A helical minibinder on a DUF86 domain-containing protein

The target is a DUF86 domain-containing protein from the Parcubacteria group, and the sequence used here may be a single domain of it. The binder is a 68-residue minibinder built mostly of helices. Structures and outcomes alike are computed, not measured: a change in binding here means a change in how favorably a structure prediction model judges that variant's interface. Whether any of these designs binds in reality is unknown.

Target sequence: MKTEIIEKKLEQIKVLLKELKGLLAKPFSLQGFGMIIIRAAERDFQLVVDTASDINMVIVAEKTGKIPENYWRAFSDLEELGIFDEKVLKQLIQASRLRNVLVHDYDFEEDFERFFNSAKFLLPAFDQYVKIIIKYINK

Starting design: QDFNYSEKEMVDALATLVRTLLRAGGVKDEEEAAKVVKKEVKEALKGDPKMTEEVIDSLMEKALEKLR

Here is the predicted structure of the unmutated complex.
């Protein structure tokens, strides 16, 4: 039923991931335009996580009949569905935590290199997320 | 080297920043997103002798053309 909504959001994630991979392709730098690249990457990363969380909310609501209380719990709620392996799910939860740091932590300017390295490390988990959700909705 | 980015890379980055800001919401249109991005760029590059306001404005204009 809500497969069209999920498919549209998955296409959004694919576009954002392609952009984010491009932004993180060069070595980390805060010199010159490098700060602008990092700012763009932070916004792209936040959108990837938020769009995936929207998908998670739809799936959990359909499966359980209940709307999850918050965005970050939606990844944990998917664990009960058994569609992700433990490693992928752990990395997706890490990504949700990193997203929360970007939104709430005033010190994120001092953490630019940590963000860069963490986001780059976590990108493959979102490639897997997309594949797994596609399989899930096509059952 | 302080400036390892080509004009194309800078234009592409600005276009991405505007597009992602539009997707995130909080701005009503492309013009408002461009103003926000340009203000951030001018502040971040303040004191850079090669990144004058005219250069930044030119890069942003090209970025907006790319989005269309």
């Amino acid at each position: 039923m809500k497969t069209e909504i999920i498919e549209k959001k998955l296409e959004q994630i694919k576009v954002l991931l392609k952009e984010l991979k491009g932004l993180l392709a060069k070595p980390f730098s805060l010199q010159g335009f490098g700060m602008i690249i990092i700012r763009a990457a932070e916004r792209d990363f936040q959108l990837v996580v938020d769009t995936a969380s929207d998908i998670n909310m739809v799936i959990v609501a359909e499966k359980t009949g209940k709307i999850p209380e918050n965005y970050w719990r939606a990844f944990s709620d998917l664990e009960e569905l058994g569609i992700f392996d433990e490693k992928v799910l752990k990395q997706l939860i890490q990504a949700s935590r990193l997203r929360n740091v970007l939104v709430h932590d005033y010190d994120f300017e001092e953490d630019f290199e940590r963000f860069f390295n963490s986001a780059k490390f976590l990108l493959p988990a979102f490639d897997q997320y997309v594949k797994i959700i596609i399989k899930y909705i096509n059952k | 080297q302080d400036f390892n980015y080509s004009e194309k890379e800078m234009v592409d980055a600005l276009a991405t920043l505007v597009r992602t800001l539009l997707r995130a919401g909080g701005v009503k249109d492309e013009e408002e997103a461009a103003k926000v991005v340009k203000k951030e760029v001018k502040e971040a590059l303040k004191g850079d002798p090669k990144m004058t306001e005219e250069v930044i404005d030119s890069l942003m204009e090209k970025a907006l053309e790319k989005l269309r």

The starting design lays its first helix along a groove lined by target helices, with an N-terminal loop at one end and a second helix alongside. Near the center is the target's Phe33, which the binder's Tyr5, Met10, Leu14 and Leu45 all contact. Tyr5 also reaches the target's Lys26, Gly34 and Ile37. Further along the first helix, Ala13 meets Ile37, Leu17 meets Ala40 and Arg43, and Thr20 and Arg23 lie against Leu47. Val41, on the second helix, covers Ile36. Two salt bridges frame this greasy middle: binder Glu9 with target Lys26, and binder Arg19 with target Glu19. The backbone of Asn4 adds a hydrogen bond to Lys26.

The first candidate carries two substitutions in the first helix, E9D and T20S. Glu9 packs against the target's Lys26 and forms a salt bridge with it, while Thr20 touches Arg43 and Leu47. The candidate outperforms the starting design in silico, and both changes are carried forward. Asp9 keeps the packing and the salt bridge. Ser20 keeps Arg43 but gives up Leu47, and the backbone hydrogen bond from Asn4 is lost. The listed contacts therefore do not explain the gain.

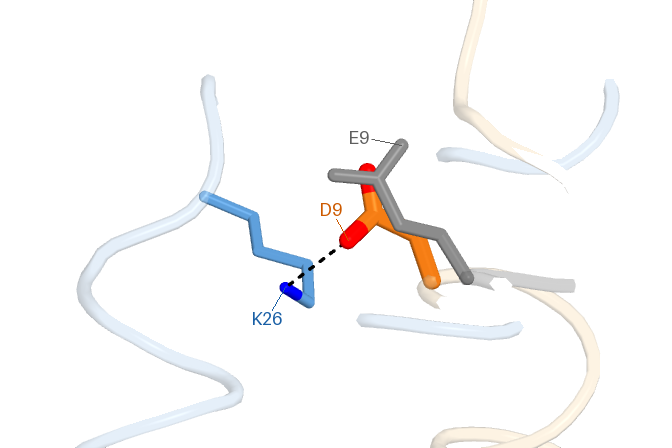
E9D beside the target's Lys26, with the old side chain in gray, the new one in orange and the target residue in blue. The close-ups each come from a single predicted structure, whose polar contacts are dashed; only those that persist from model to model count as bonds in the text.

Next comes R23E, near the far end of the first helix, where Arg23 rests against the target's Leu47. In silico the candidate performs about level with the running best, which stays unchanged. Glu23 still packs on Leu47, Phe3 picks up Ser29, and the binder's Arg19 gains a salt bridge with Asp44. Contact with Leu47 apparently does not depend on the sign of the charge at position 23.

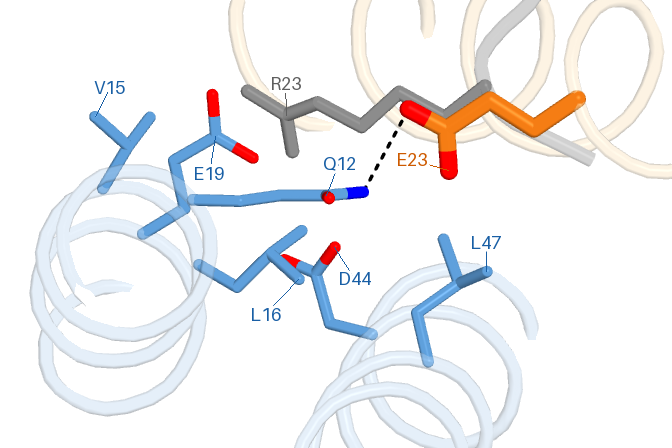
R23E near the target's Leu47, Leu16, Glu19 and Asp44.

Another candidate combines F3Y in the loop with T16N and L17Q in the first helix. Phe3 touches the target's Pro27, Thr16 sits against Ala40 and Asp44, and Leu17 covers Arg39 and Ala40. This candidate underperforms the running best by a wide margin in silico, so none of the three is kept. The model settles on no reliable placement, which leaves the new contacts unreadable. Replacing greasy Leu17 with polar glutamine may be part of the trouble, but the three changes cannot be separated.

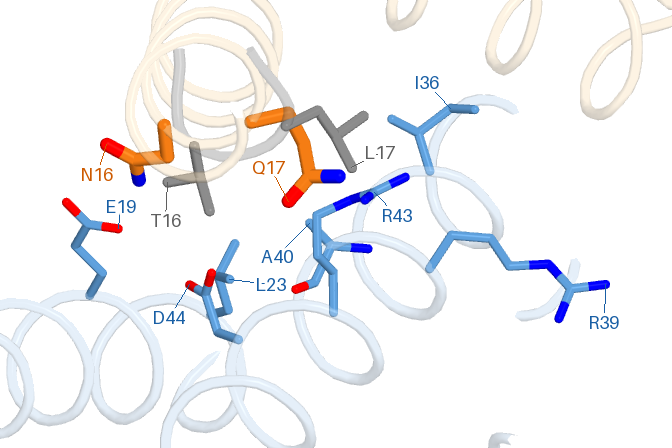
L17Q and T16N near the target's Arg39, Ala40 and Asp44.

Y5E tests the loop residue Tyr5 alone. Tyr5 packs against the target's Lys26, Phe33, Gly34 and Ile37, and its side chain hydrogen-bonds to the backbone of Pro27. The candidate underperforms the running best in silico, and tyrosine stays. Glu5 makes no lasting contact with the target. A likely reason is that a charged side chain is a poor substitute for an aromatic ring beside Phe33 and Ile37.

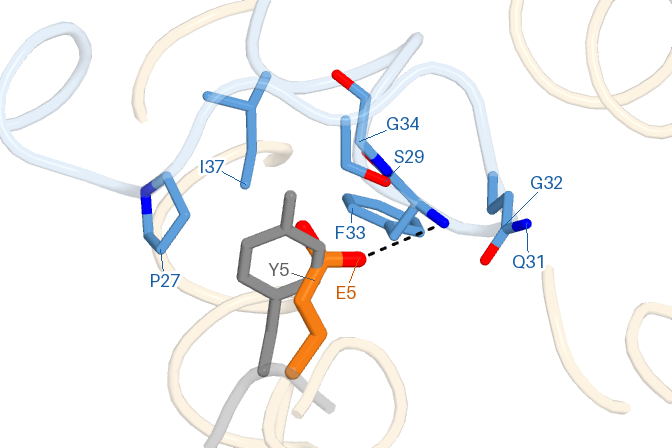
Y5E near the target's Pro27, Phe33, Gly34 and Ile37.

The following candidate makes four substitutions: Y5F, L17V, V41A and L45N. Tyr5 has the contacts just described, Leu17 lies on the target's Arg39 and Ala40, Val41 covers Ile36, and Leu45 packs on Gly32 and Phe33. In silico the set falls far short of the running best and is dropped. Again the model gives no trustworthy pose. Three of the changes shrink a greasy side chain or make it polar, and the fourth removes tyrosine's hydroxyl. Any of these could contribute, and nothing here tells them apart.

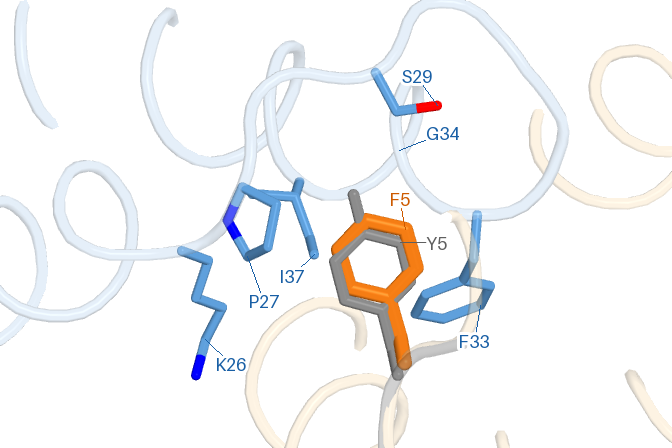
Y5F near the target's Lys26, Pro27, Phe33 and Ile37.

L21A changes a first-helix leucine that has no steady contact with the target. The candidate matches the running best in silico, which stands as it was. Ala21 likewise touches nothing consistently, although Leu45 gains contact with the target's Ile36. The level result fits a side chain that contributes little directly to the interface.

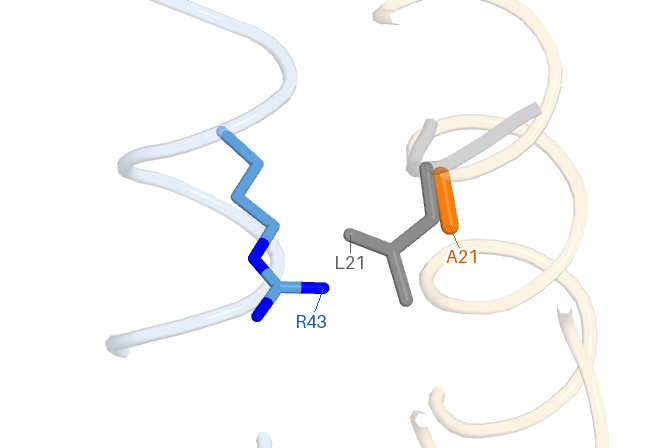
L21A, with the target's Arg43 drawn nearby.

F3R and R23L are tried together, one in the loop and one toward the end of the first helix. Phe3 packs on the target's Pro27, and Arg23 on Leu47. The pair comes out roughly even with the running best in silico and is not adopted. Arg3 finds no steady partner, while Leu23 touches both Leu16 and Leu47. Tyr5 also gains Pro27, and the binder's Arg19 packs on Val15. Greasy contact at position 23 may offset the loss at position 3, but the pair does not show this directly.

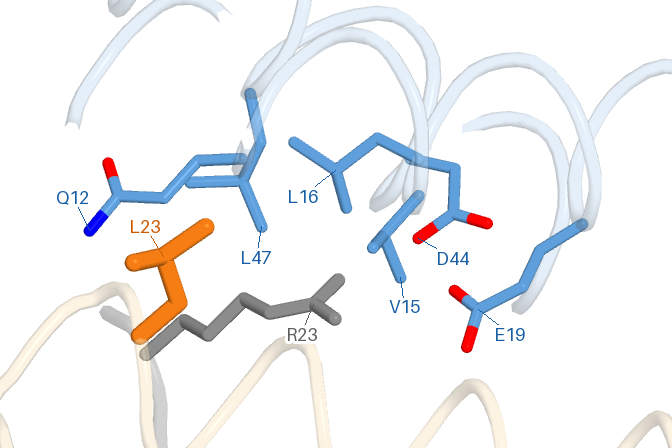
R23L near the target's Leu16 and Leu47.

Another candidate joins D9E and M10Q in the first helix with K38G in the second. Asp9 packs on and pairs with the target's Lys26, Met10 lies against Phe33, and Lys38 has no steady target contact. In silico there is no real difference from the running best, so the running best remains. Glu9 keeps the packing and the salt bridge, Gln10 still covers Phe33, and Gly38 touches nothing. The unchanged contacts agree with the unchanged prediction.

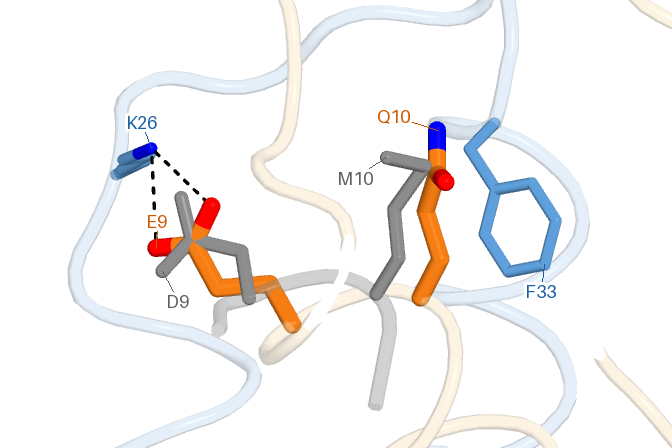
D9E and M10Q beside the target's Lys26 and Phe33.

The next four substitutions are D9R, R19M, L21I and L45P. Asp9 packs on and pairs with the target's Lys26, Arg19 forms a salt bridge with Glu19, Leu21 has no steady contact, and Leu45 packs on Gly32 and Phe33. The candidate underperforms the running best heavily in silico, and all four are discarded. No reliable pose emerges. Arg9 would set positive charge near positive Lys26, a plausible problem, though the other changes may matter as much.

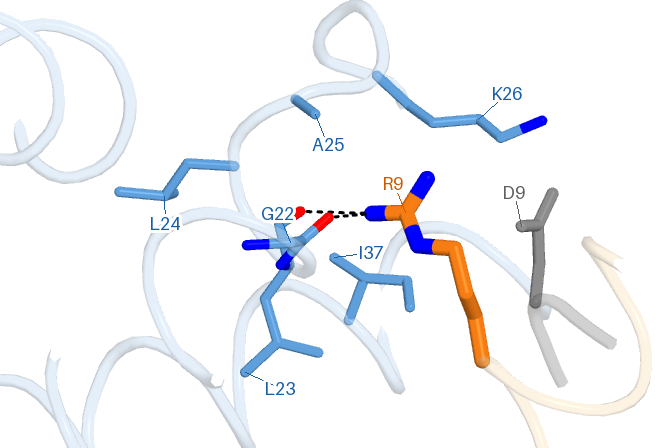
D9R near the target's Lys26, Leu23 and Ile37.

T16I acts alone in the middle of the first helix, where Thr16 touches the target's Ala40 and Asp44. This candidate outperforms the running best by a large margin in silico, and Ile16 joins Asp9 and Ser20 in the new running best. Ile16 keeps both contacts and adds Glu19 and Leu23. The backbone hydrogen bond from Asn4 to Lys26 returns, and the binder's Arg19 now pairs with Asp44 as well as Glu19, while Asp9 loosens its hold on Lys26. The larger greasy side chain probably fills this spot better than threonine.

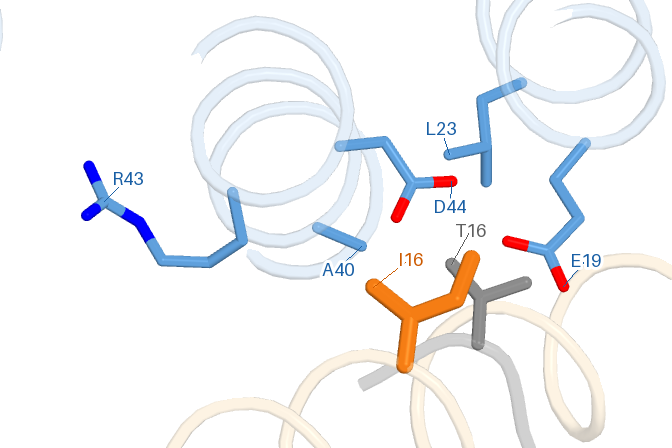
T16I near the target's Glu19, Leu23, Ala40 and Asp44.

L14A trims a first-helix leucine that packs on the target's Phe33. In silico the result is a near tie, and Leu14 is retained. Ala14 has no steady contact, but Ala13 shifts from Ile37 to Phe33 and Val41 from Ile36 to Phe33. Phe3 gains Ser29, and Leu45 loses Gly32. These neighbors may make up for the missing leucine by covering Phe33 themselves.

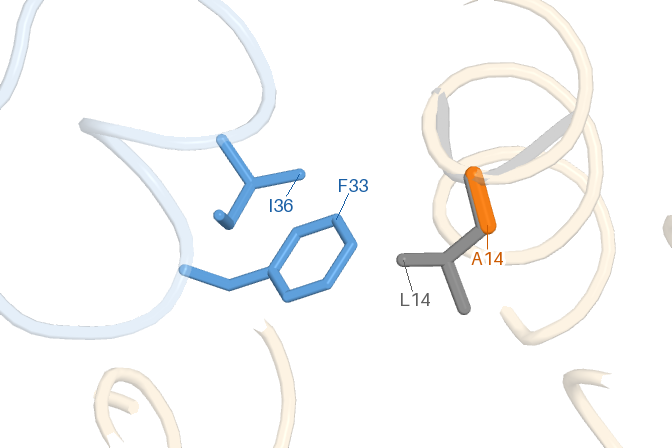
L14A near the target's Phe33 and Ile36.

R19M and R23V change two arginines on the first helix. Arg19 forms salt bridges with the target's Glu19 and Asp44, and Arg23 packs on Leu47. The pair underperforms the running best in silico, and both arginines stay. Met19 makes no steady contact, Val23 only grazes Leu47, and the backbone hydrogen bond from Asn4 disappears. Methionine cannot pair with the two acids, which may account for much of the drop, although Val23 could share in it.

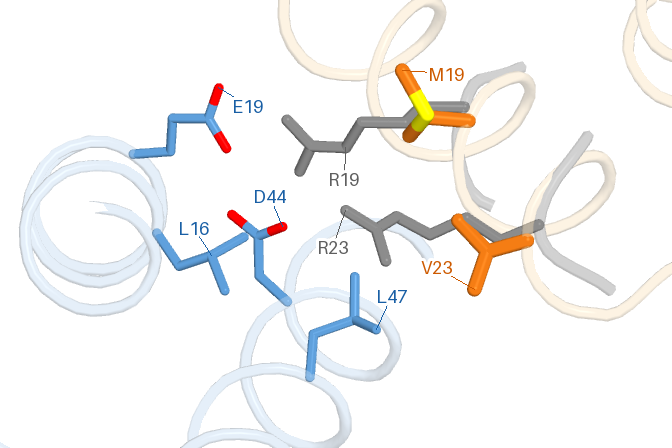
R19M and R23V near the target's Glu19, Asp44 and Leu47.

The next candidate takes F3Q, D9A, L14I and L17M at once. Phe3 now lacks steady contact, Asp9 lies lightly against the target's Lys26 and Ile37, Leu14 covers Phe33, and Leu17 packs on Arg39 and Ala40. In silico the set does worse than the running best and is set aside. Gln3 reaches Ser29, Ile14 keeps Phe33, Met17 adds Arg43, and Ala13 gains Phe33. On the other side, Ala9 only brushes Leu23 and Ile37, and Met51 loses Phe33. The missing negative charge near Lys26 may weigh here, but the mixture proves nothing about any one position.

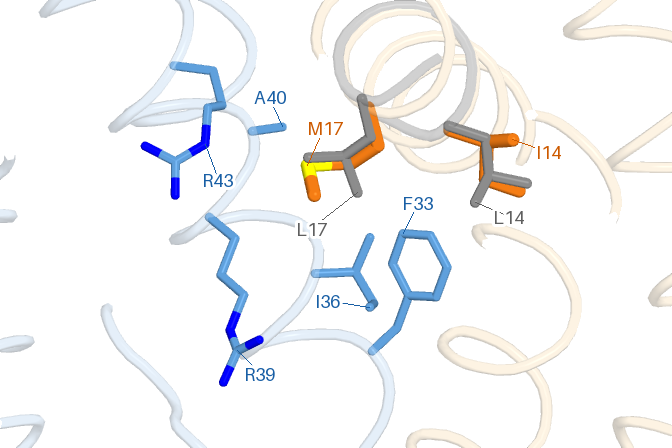
L17M and L14I near the target's Phe33, Arg39, Ala40 and Arg43.

D9Y examines position 9 by itself, where Asp9 lies lightly against the target's Lys26 and Ile37. The candidate underperforms the running best in silico, and aspartate remains. Yet Tyr9 gains contacts: it packs on Gly22, Lys26 and Ile37, and its side chain hydrogen-bonds to the backbone of Gly22. Meanwhile Asn4 loses its backbone hydrogen bond to Lys26, and Ala13 loses Ile37. One plausible reading is that the added surface does not repay the loss of negative charge beside Lys26.

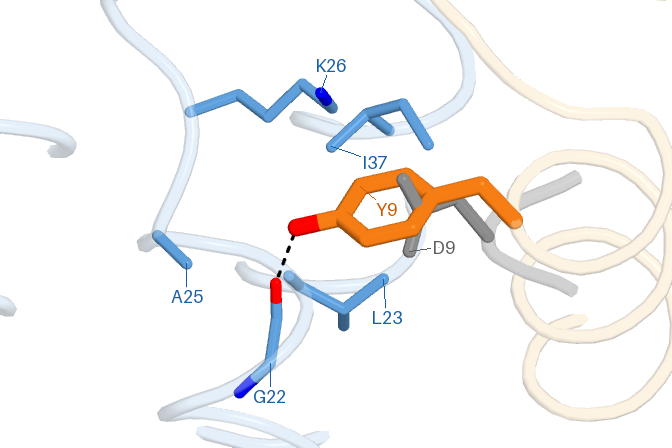
D9Y near the target's Gly22, Lys26 and Ile37.

Y5S, D9E, A44P and L45A come as a group. Tyr5 packs on the target's Lys26, Phe33, Gly34 and Ile37; Asp9 touches Lys26 and Ile37 lightly; Ala44 brushes Ile36; and Leu45 covers Gly32 and Phe33. In silico the group lands far below the running best, and nothing is carried over. Glu9 packs on and pairs with Lys26, Pro44 reaches Met35 and Ile36, and Ala13 gains Ile36. But Ser5 merely grazes Lys26, Ala45 has no steady contact, and the Asn4 hydrogen bond is gone. Losing two large side chains from around Phe33 is a likely cause, though not an isolated one.

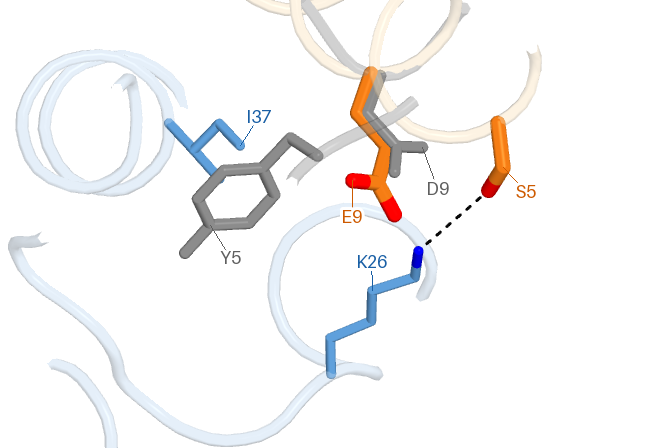
Y5S and D9E near the target's Lys26 and Ile37, with the old binder laid onto the new pose.

Three loop substitutions follow: F3D, N4P and M51Y. Phe3 has no steady contact, Asn4 gives a backbone hydrogen bond to the target's Lys26, and Met51 packs on Phe33. The candidate outperforms the running best in silico, and all three changes are carried forward. Asp3 packs on Gly32, and its side chain hydrogen-bonds to the backbone of Phe33. Pro4 keeps the backbone hydrogen bond to Lys26, and Tyr51 covers Gly32 and Phe33. Val41 and Leu59 also reach Phe33, and Leu45 reaches Ile36. More polar and aromatic contact around Phe33 probably helps, but the shares of the three are unknown.

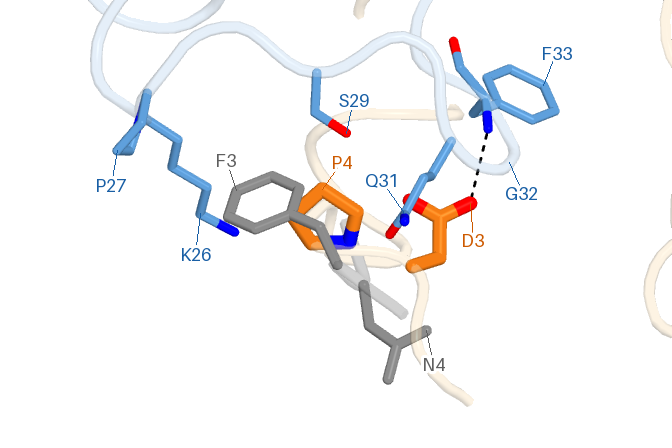
F3D and N4P near the target's Lys26, Gly32 and Phe33.

M10W and A13Y place two large aromatics on the first helix. Met10 packs on the target's Phe33, and Ala13 on Ile37. The candidate underperforms the running best by a wide margin in silico, so the original residues stay. The model offers no dependable pose. Too much bulk where the helix meets the target is a reasonable suspicion, with no way to say which ring matters more.

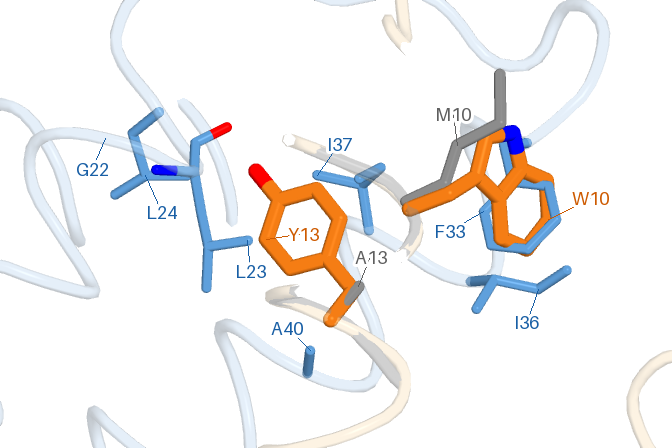
A13Y and M10W near the target's Phe33, Ile36 and Ile37, with the variant laid onto the earlier design's pose.

The next candidate combines K8E, M10Q and S20D in the first helix with A44E in the second. Neither Lys8 nor Ala44 has steady target contact, Met10 packs on Phe33, and Ser20 on Arg43. The set outperforms the running best in silico, and all four substitutions are kept. Glu8 still touches nothing, and Gln10 holds Phe33. Asp20 adds a salt bridge to its packing on Arg43, and Glu44 packs on Met35 and Ile36. Pro4 gains Gln31 and Ala13 gains Ile36, while Tyr51 loses Gly32. The new charge pair with Arg43 is a likely contributor, but the set does not isolate it.

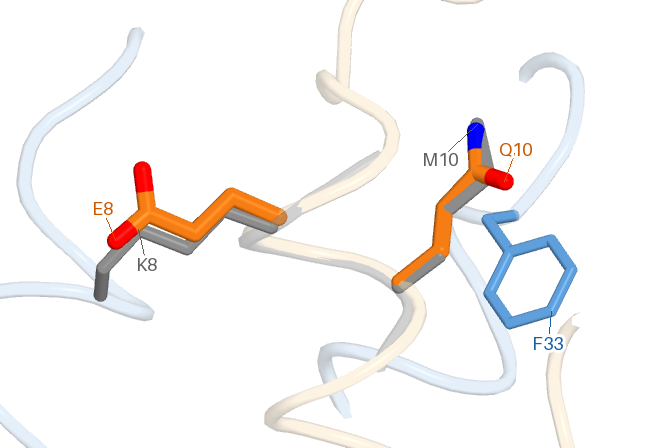
M10Q and K8E, with the target's Phe33 drawn.

This candidate is the overall best, and it outperforms the starting design by a large margin in silico. It differs from the start by F3D, N4P, K8E, E9D, M10Q, T16I, T20D, A44E and M51Y.

Final design: QDDPYSEEDQVDALAILVRDLLRAGGVKDEEEAAKVVKKEVKEELKGDPKYTEEVIDSLMEKALEKLR

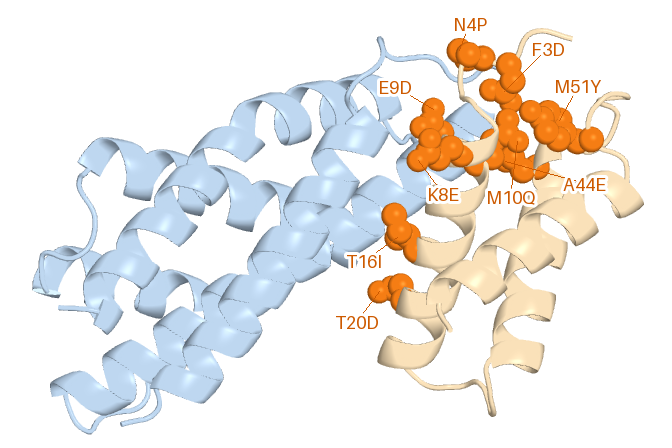
The whole final complex, with the target in pale blue, the binder in pale orange and the side chains that differ from the start as orange spheres.

What the predictions favor on this target is a greasy center held between matched charges. Phe33 is the hub, covered in the final design by Tyr5, Gln10, Leu14, Leu45, Tyr51 and Leu59. Position 5 favors tyrosine: glutamate alone is predicted to be worse, and phenylalanine and serine appear only in sets that fail badly. Position 16 favors isoleucine against Leu23 and Ala40, the clearest single gain. Leucine at 45 looks worth keeping, since asparagine, proline and alanine all appear in heavily losing sets, as do the replacements tried for Leu17, apart from methionine, whose set loses less. None of those sets isolates its cause.

Charge should answer charge. Near Lys26, position 9 favors an acid, with aspartate and glutamate both workable; tyrosine alone is predicted to be worse, and alanine and arginine occur only in losing sets. Arg19 suits the target's Glu19 and Asp44, and Asp20 suits Arg43, though both lessons rest on combined changes. In the loops, Asp3, Pro4 and Tyr51 are favored as a group.

Some positions are forgiving. Leu14 can become alanine and Leu21 alanine with little predicted effect, and position 23 accepts glutamate. Gln10 is compatible with a good interface. What to avoid is polar or undersized replacement around Phe33, positive charge near Lys26 and, more tentatively, large aromatics at positions 10 and 13.